Student: The target is a DUF503 domain-containing protein from a Planctomycetota bacterium: MFVAIIQVELRLHEPRTLKERRRIVNSLKERVHRRFKVAIAEVGDTSVYRSAQLGISLVSNEARHARERAQKVVEFIENAPDSEVVDVQTEVI

The starting nanobody, numbered sequentially, is: QVQLVESGGGLVQVGGSLRLSCVVSGSKGNIRHMGWYRQAPGKRREMVADIRSKDKINYAGSVKGRFTISRDNAKKTSYLQMNNVKPEDTGVYYCRLLQAFEYWGQGTQVTVSS

Predicted structure:
């Protein structure tokens, strides 16, 4: 069993309130979960308007497949509106 | 496996120009988030320029107006055009690709002579 652990750092585009921030982040989380059926949560300090960190995990029988799925998840997040990917860290254990 | 190969480094006179290239091979993903970093002897590696997935470009303050980063997705290549080079631009220049995983090239030496 292999597990991909993905951490994505985002800069959010122009939320004016924490409520707007939450809406952007929750929309992205829901779309990622629906599309890929992966575990996903916001992690770290959620009180910063323009920044968010997402923690993502997925399982596979093969390390190569786990890596390929991780890459597709990150590409989907990179294409999402209202945010920019600033950094990504992925480990397959 | 993903490989990044830098080229175009060498000796250049102060005020001169040099163009660095980075070719990506072995990647199944897009090369949307690519960057150039440099390291002078005894110093930390620093960001010089990057292009992100939505074509947002960032430059270090010390190179703005002198360096231009570009990307050719069809050739899976990133370029760093270095103009009006200064002695402080001397160092090893590294290409970086960020996808789900981070990849680095081996580096290419740039030496600016007075």
């Amino acid at each position: 069993m292999f597990v991909a652990i993905i951490q994505v750092e985002l800069r959010l585009h122009e939320p004016r309130t924490l409520k707007e921030r939450r809406r952007i982040v929750n929309s992205l989380k829901e779309r990622v979960h629906r599309r890929f059926k992966v575990a996903i949560a916001e992690v770290g300090d959620t009180s910063v308007y323009r920044s968010a960190q997402l923690g993502i995990s997925l399982v596979s029988n093969e390390a190569r497949h786990a890596r390929e799925r991780a890459q597709k998840v990150v590409e989907f997040i990179e294409n999402a509106p209202d945010s920019e990917v600033v950094d990504v860290q992925t480990e397959v254990i | 496996q993903v490989q990044l190969v830098e080229s175009g480094g060498g000796l250049v006179q102060v005020g001169g120009s040099l163009r660095l290239s980075c070719v990506v091979s072995g990647s199944k993903g897009n090369i949307r988030h690519m960057g150039w970093y440099r390291q002078a002897p005894g110093k930390r590696r620093e960001m010089v320029a990057d292009i992100r997935s939505k074509d947002k470009i960032n430059y270090a303050g010390s190179v703005k107006g002198r360096f231009t980063i570009s990307r050719d997705n069809a050739k899976k290549t990133s370029y760093l055009q270095m103009n009006n080079v200064k002695p402080e631009d001397t160092g090893v220049y590294y290409c970086r690709l960020l996808q789900a995983f981070e990849y680095w090239g081996q580096g290419t030496q740039v030496t600016v002579s007075s």

Tutor: All the structures and outcomes here are computed predictions, judged at the interface, rather than measurements.

Student: The first step is Phe101→Val in the binder's CDR3. The ring packs against the target's Arg67, Thr90 and Val92. What happens?

Tutor: A large loss is predicted, with no reliable binding pose. Valine is probably too short to span helix and strand as the ring does.

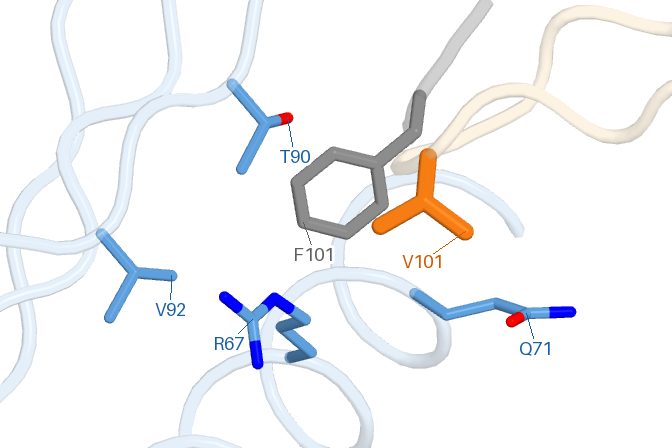
Phe101→Val, with the old side chain gray, the new one orange, and the target's Arg67, Gln71, Thr90 and Val92 blue. Dashes in these pictures mark polar contacts in a single prediction; a bond that most other predictions lack is treated as absent in the text.

Student: What about His33→Ile in CDR1? The histidine only grazes the target's Glu78, Val85 and Val86.

Tutor: This is predicted to bind more tightly and becomes the parent, the design that further mutations build on. Ile33 packs on Val85, plausibly a better match for a nonpolar side chain. The binder's Ser53 and Lys54 gain hydrogen bonds to the target backbone, though its Arg52 loses a salt bridge with Glu84.

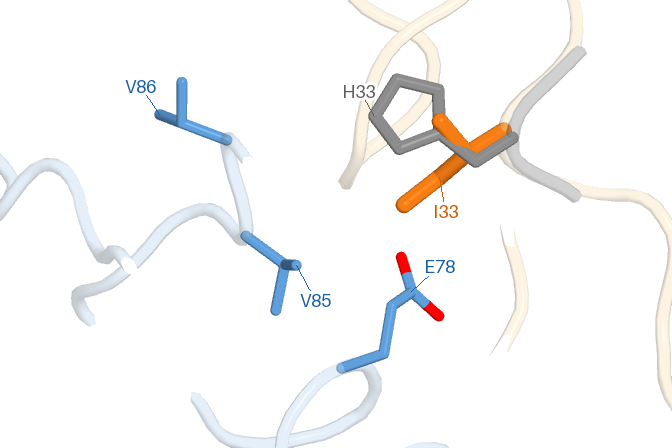
His33→Ile beside the target's Glu78, Val85 and Val86.

Student: Next is Leu98→Asn in CDR3, where leucine rests on the target's Asp87 and Val88.

Tutor: Predicted binding is much weaker, and the pose becomes uncertain. A small polar amide likely cannot replace leucine's hydrophobic packing.

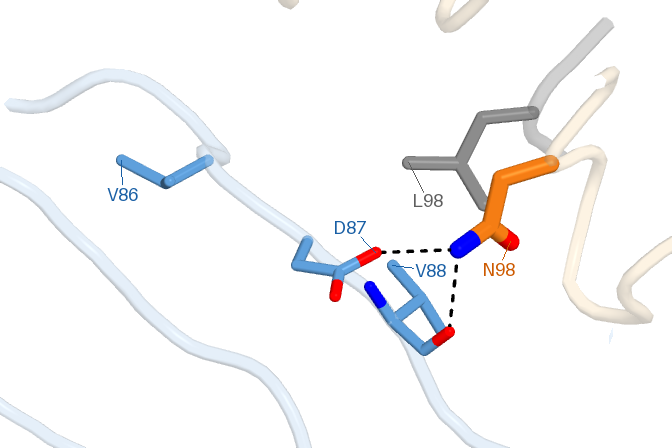
Leu98→Asn near the target's Val86, Asp87 and Val88.

Student: And Leu98→Arg, replacing the same packing?

Tutor: It is predicted to impair binding. Arg98 forms a salt bridge with the target's Glu78 and hydrogen-bonds to the Val86 backbone, but the binder's Ile33 comes off Val85. The polar contacts apparently do not repay the lost packing.

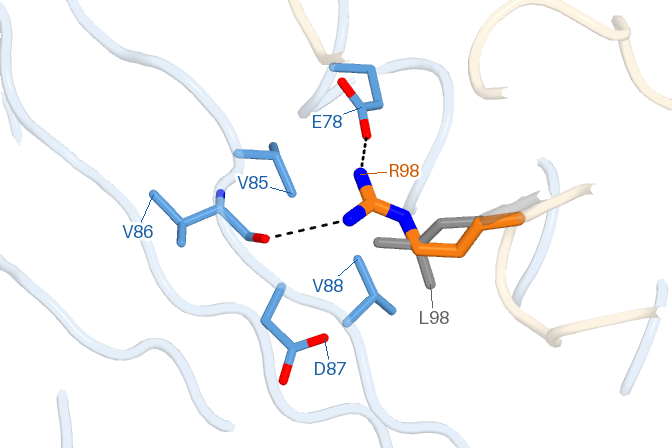
Leu98→Arg with the target's Glu78 and Val85 through Val88.

Student: In CDR1, Arg32 makes a salt bridge with the target's Glu78 and a hydrogen bond to Asn79. How does Arg32→Ile fare?

Tutor: Predicted binding is about the same, so the parent stays. Ile32 packs on the target's Val74 and Val85, while neighboring Ile33 loses its packing on Val85. In this pose, the gains and losses seem to cancel.

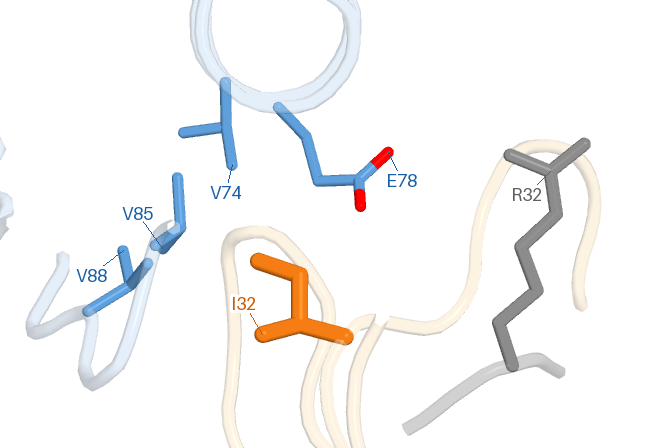
Arg32→Ile with the target's Val74, Glu78, Val85 and Val88, the old binder overlaid on the new pose.

Student: Arg52 in CDR2 now just brushes the target's Glu84. What does Arg52→Ala do?

Tutor: It brings a large predicted loss and no dependable pose. So faint a contact does not explain that; the arginine may support the loops or complement the target's acidic surface.

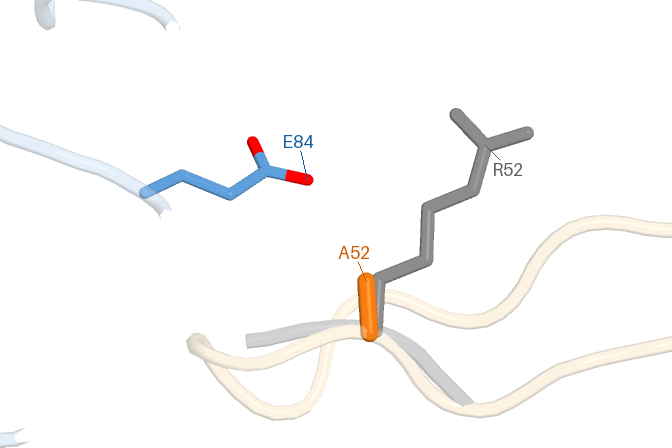
Arg52→Ala near the target's Glu84, the variant overlaid on the earlier pose.

Student: Then Lys56→Phe, also in CDR2. The lysine lies against the target's Glu84 in a salt bridge.

Tutor: The variant is predicted to bind more tightly, and it is the new parent. Phe56 packs on the target's Arg11 and Val86, where a ring can meet both a guanidinium group and a nonpolar side chain. The pose also shifts: the binder's Ser27 hydrogen-bonds to Glu75, and its Lys28 backbone to Glu75 and Asn79. The benefit may come from this repositioning as well as from the ring.

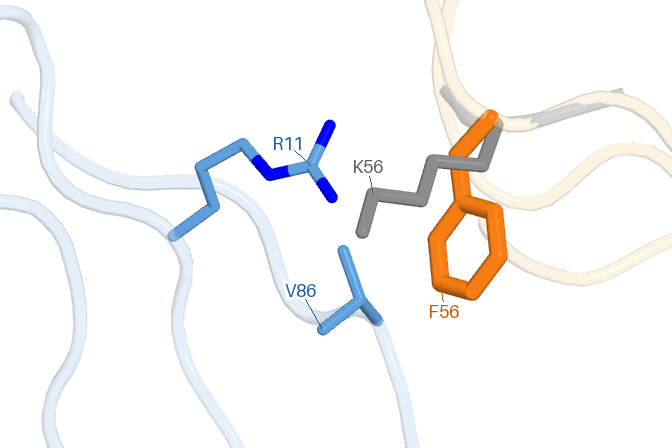
Lys56→Phe with the target's Arg11 and Val86, the old binder overlaid on the new pose.

Student: How about Gly26→Tyr in CDR1? The glycine hardly meets the target's Glu75.

Tutor: Binding is predicted to be far weaker. Tyr26 finds no lasting contact, and the binder's Ser27 and Lys28 lose their hydrogen bonds to Glu75. The loop may need glycine's small size or backbone freedom.

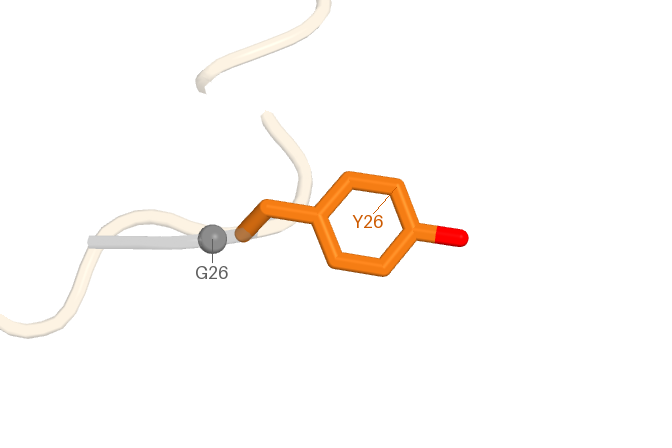
Gly26→Tyr, with no target residue close enough to draw.

Student: In this parent, Leu98 only skims the target's Glu78, Asp87 and Val88. What does Leu98→Arg do here?

Tutor: The predicted loss is large. Arg98 hydrogen-bonds to the Val88 backbone, but the binder's Gln99 loses its hold on Glu78. Both replacements tried here are polar, so leucine may offer a compact nonpolar fit that also positions CDR3.

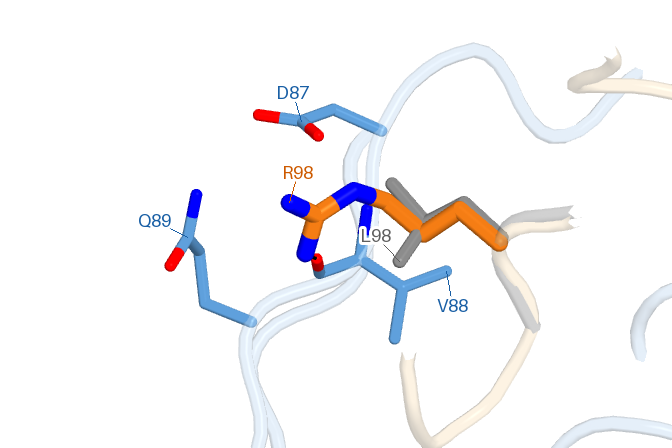
Leu98→Arg beside the target's Asp87, Val88 and Gln89.

Student: And Arg32→Ile on this parent? The arginine now packs on the target's Glu78, hydrogen-bonds to its backbone and forms a salt bridge with Glu84.

Tutor: It is predicted to impair binding severely. Ile32 packs on Glu78 and Val85, but the pose moves, and the binder's Ser27 and Lys28 lose their bonds to the helix. The mutation was neutral earlier, which suggests this pose depends more on the arginine.

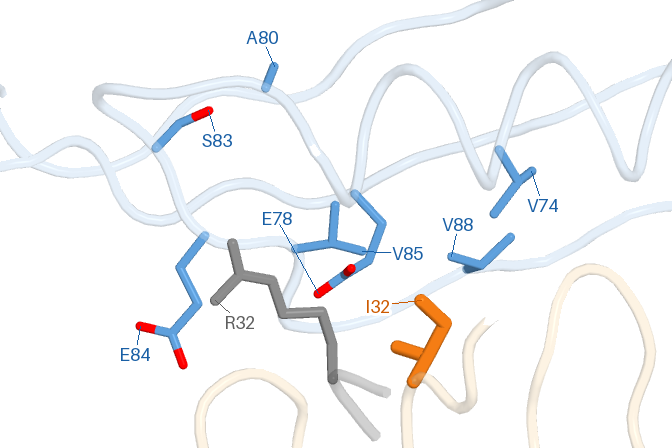
Arg32→Ile among target residues including Val74, Glu78, Glu84 and Val85.

Student: Gly29 in CDR1 lightly touches the target's Glu75, Glu78 and Asn79. What comes of Gly29→Asn?

Tutor: This variant is predicted to bind more weakly. Asn29 packs on Glu75 and hydrogen-bonds to it, but the binder's Ser27 and Lys28 lose their bonds to Glu75 and Asn79. The added side chain seems to displace more than it supplies.

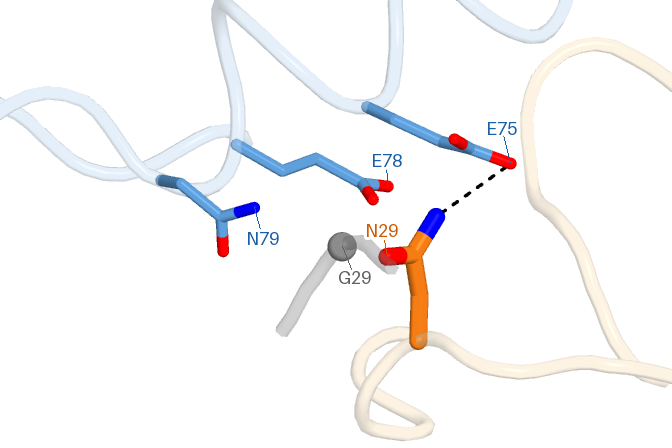
Gly29→Asn facing the target's Glu75, Glu78 and Asn79.

Student: What about Phe101→Leu? The ring currently sits against the target's Arg67, Ala70 and Thr90.

Tutor: That gives a large predicted loss, without a trustworthy pose. As with valine, hydrophobicity alone seems insufficient; the site probably favors a broad, flat ring.

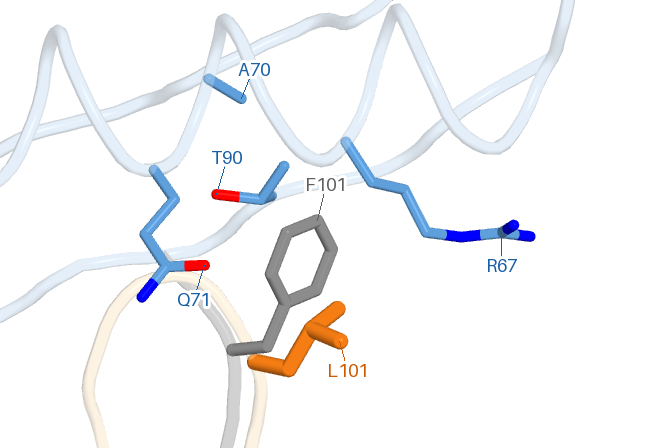
Phe101→Leu with the target's Arg67, Ala70, Gln71 and Thr90.

Student: Next, Ser27→Asn changes the CDR1 serine that hydrogen-bonds to the target's Glu75.

Tutor: Much weaker binding is predicted. Asn27 makes only glancing contact with Gln71 and Glu75, and the binder's Lys28 loses its backbone bonds. Serine's short hydroxyl likely lets the loop sit close to the helix.

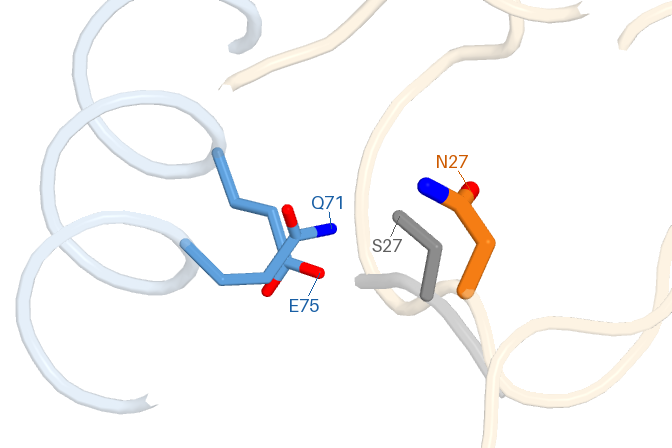
Ser27→Asn near the target's Gln71 and Glu75.

Student: Tyr103 in CDR3 packs on the target's Gln71 and hydrogen-bonds to it. How does Tyr103→Ser do?

Tutor: It is predicted to impair binding greatly, and no convincing pose emerges. Serine keeps a hydroxyl but presumably lacks the ring's reach and packing surface.

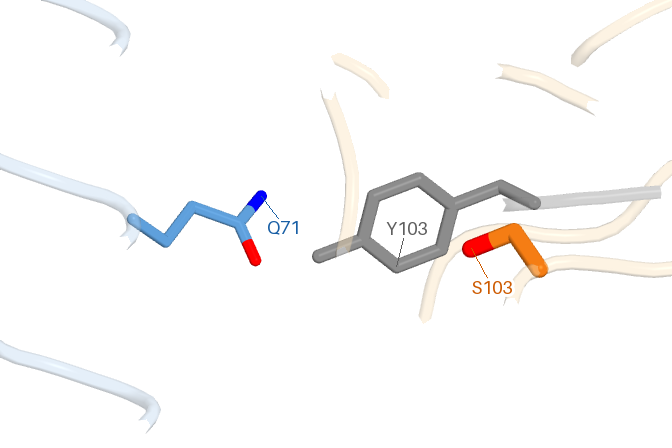
Tyr103→Ser beside the target's Gln71.

Student: And Tyr103→Asp, at that same contact with Gln71?

Tutor: Again the predicted loss is large and the pose unresolved. Aspartate adds negative charge near an acidic helix, but since neutral serine also fares badly, the missing ring is the simpler explanation.

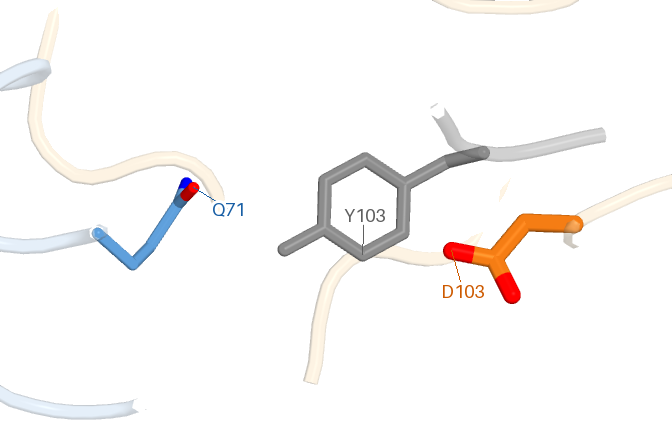
Tyr103→Asp near the target's Gln71, the variant overlaid on the earlier pose.

Student: Ser53 in CDR2 has only marginal contact with the target's Arg11 and Glu84. What about Ser53→Asp?

Tutor: It is predicted to bind far more weakly, with no clear placement on the target. Arg11 could offer a partner, but the nearby Glu9, Glu84 and Asp87 may repel another carboxylate.

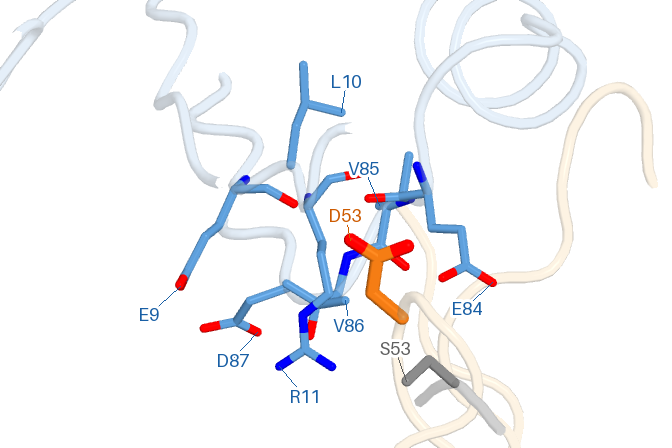
Ser53→Asp near target residues including Glu9, Arg11, Glu84 and Asp87, the variant overlaid on the earlier pose.

Student: Asn58 in CDR2 has no consistent contact with the target. What does Asn58→Lys do?

Tutor: It yields a predicted gain and becomes the parent. Lys58 makes no lasting contact either, so direct contacts do not explain the result. The binder's Arg32 gains a salt bridge with Glu78 and packing on Glu84 and Val85, while its Gln99 loses a hydrogen bond to Glu78. The added positive charge may help from a distance.

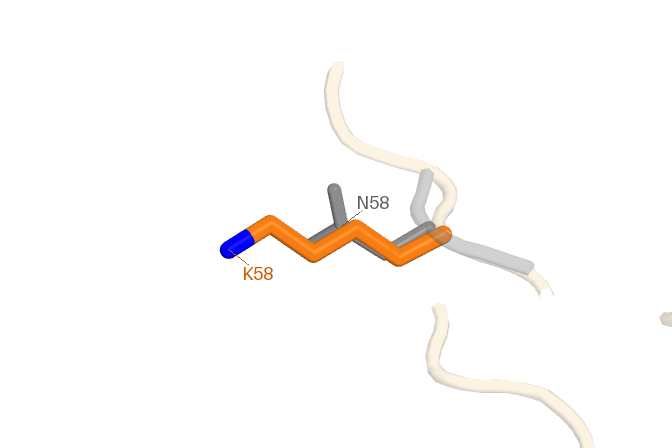
Asn58→Lys, with no target residue close enough to draw.

Student: Now Arg32→Val. The arginine forms salt bridges with the target's Glu78 and Glu84, bonds to the Glu78 backbone and packs on Glu84 and Val85.

Tutor: A large loss is predicted. Val32 packs on Val85 and Val88 but cannot pair with either glutamate. As with isoleucine in the shifted pose, nonpolar packing seems a poor substitute once arginine links helix and strand.

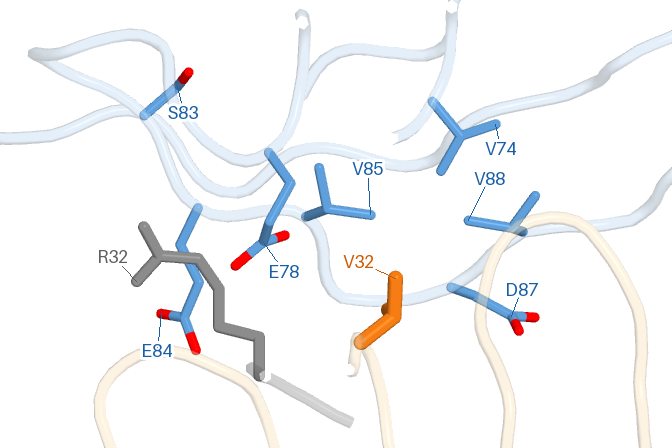
Arg32→Val among target residues including Glu78, Glu84, Val85 and Val88.

Student: What about Gly26→Ala, where the glycine still only grazes the target's Glu75?

Tutor: It is predicted to impair binding. Ala26 grazes Glu75 too, while the binder's Arg32 loses its salt bridge with Glu78 and its Gln99 contacts that residue instead. Together with the tyrosine result, this suggests glycine matters for loop shape.

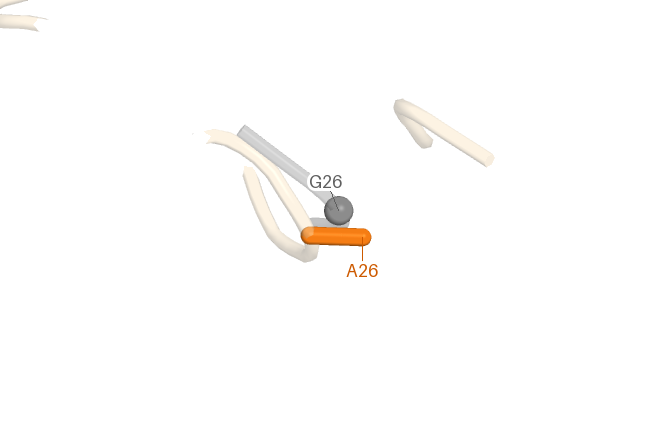
Gly26→Ala, with no target residue near enough to show.

Student: Which design is best overall?

Tutor: The one carrying His33→Ile/Lys56→Phe/Asn58→Lys. It is predicted to bind much more tightly than the start, with a confidently modelled interface: QVQLVESGGGLVQVGGSLRLSCVVSGSKGNIRIMGWYRQAPGKRREMVADIRSKDFIKYAGSVKGRFTISRDNAKKTSYLQMNNVKPEDTGVYYCRLLQAFEYWGQGTQVTVSS

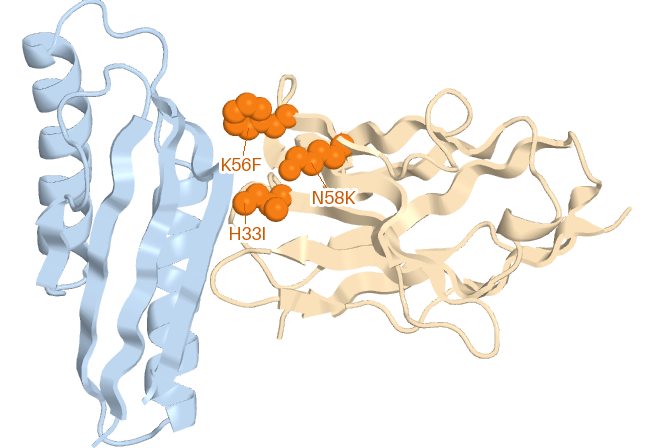
The whole final complex, with the target pale blue, the binder pale orange and the side chains that differ from the start as orange spheres.

Student: So what does this target want from a binder?

Tutor: The predictions favor a binder that covers both the helix and the neighboring strand. In CDR3, they favor aromatic rings: Phe101 against the target's Arg67, Ala70 and Thr90, and Tyr103 against its Gln71. Beside these, the binder's Ala100 packs on the helix and bonds through its backbone to Gln71 and Thr90.

In CDR1, they favor a long, positive Arg32 between the target's Glu78 and Glu84, a nonpolar Ile33 on the strand at Val85, and a small Ser27 bonding to Glu75. In CDR2, Arg52 ends up pairing with the target's Asp87, and Asp55 with its Arg11. Phe56 and Lys58 are favored too, though neither is among the final model's main contacts.

The predictions argue against shrinking the CDR3 rings, enlarging the binder's Gly26, Ser27 or Gly29, making Leu98 polar, removing Arg52 or, in the final pose, Arg32, and placing an acid at position 53. A new contact is no assurance of a predicted gain when it costs those already holding the loops in place.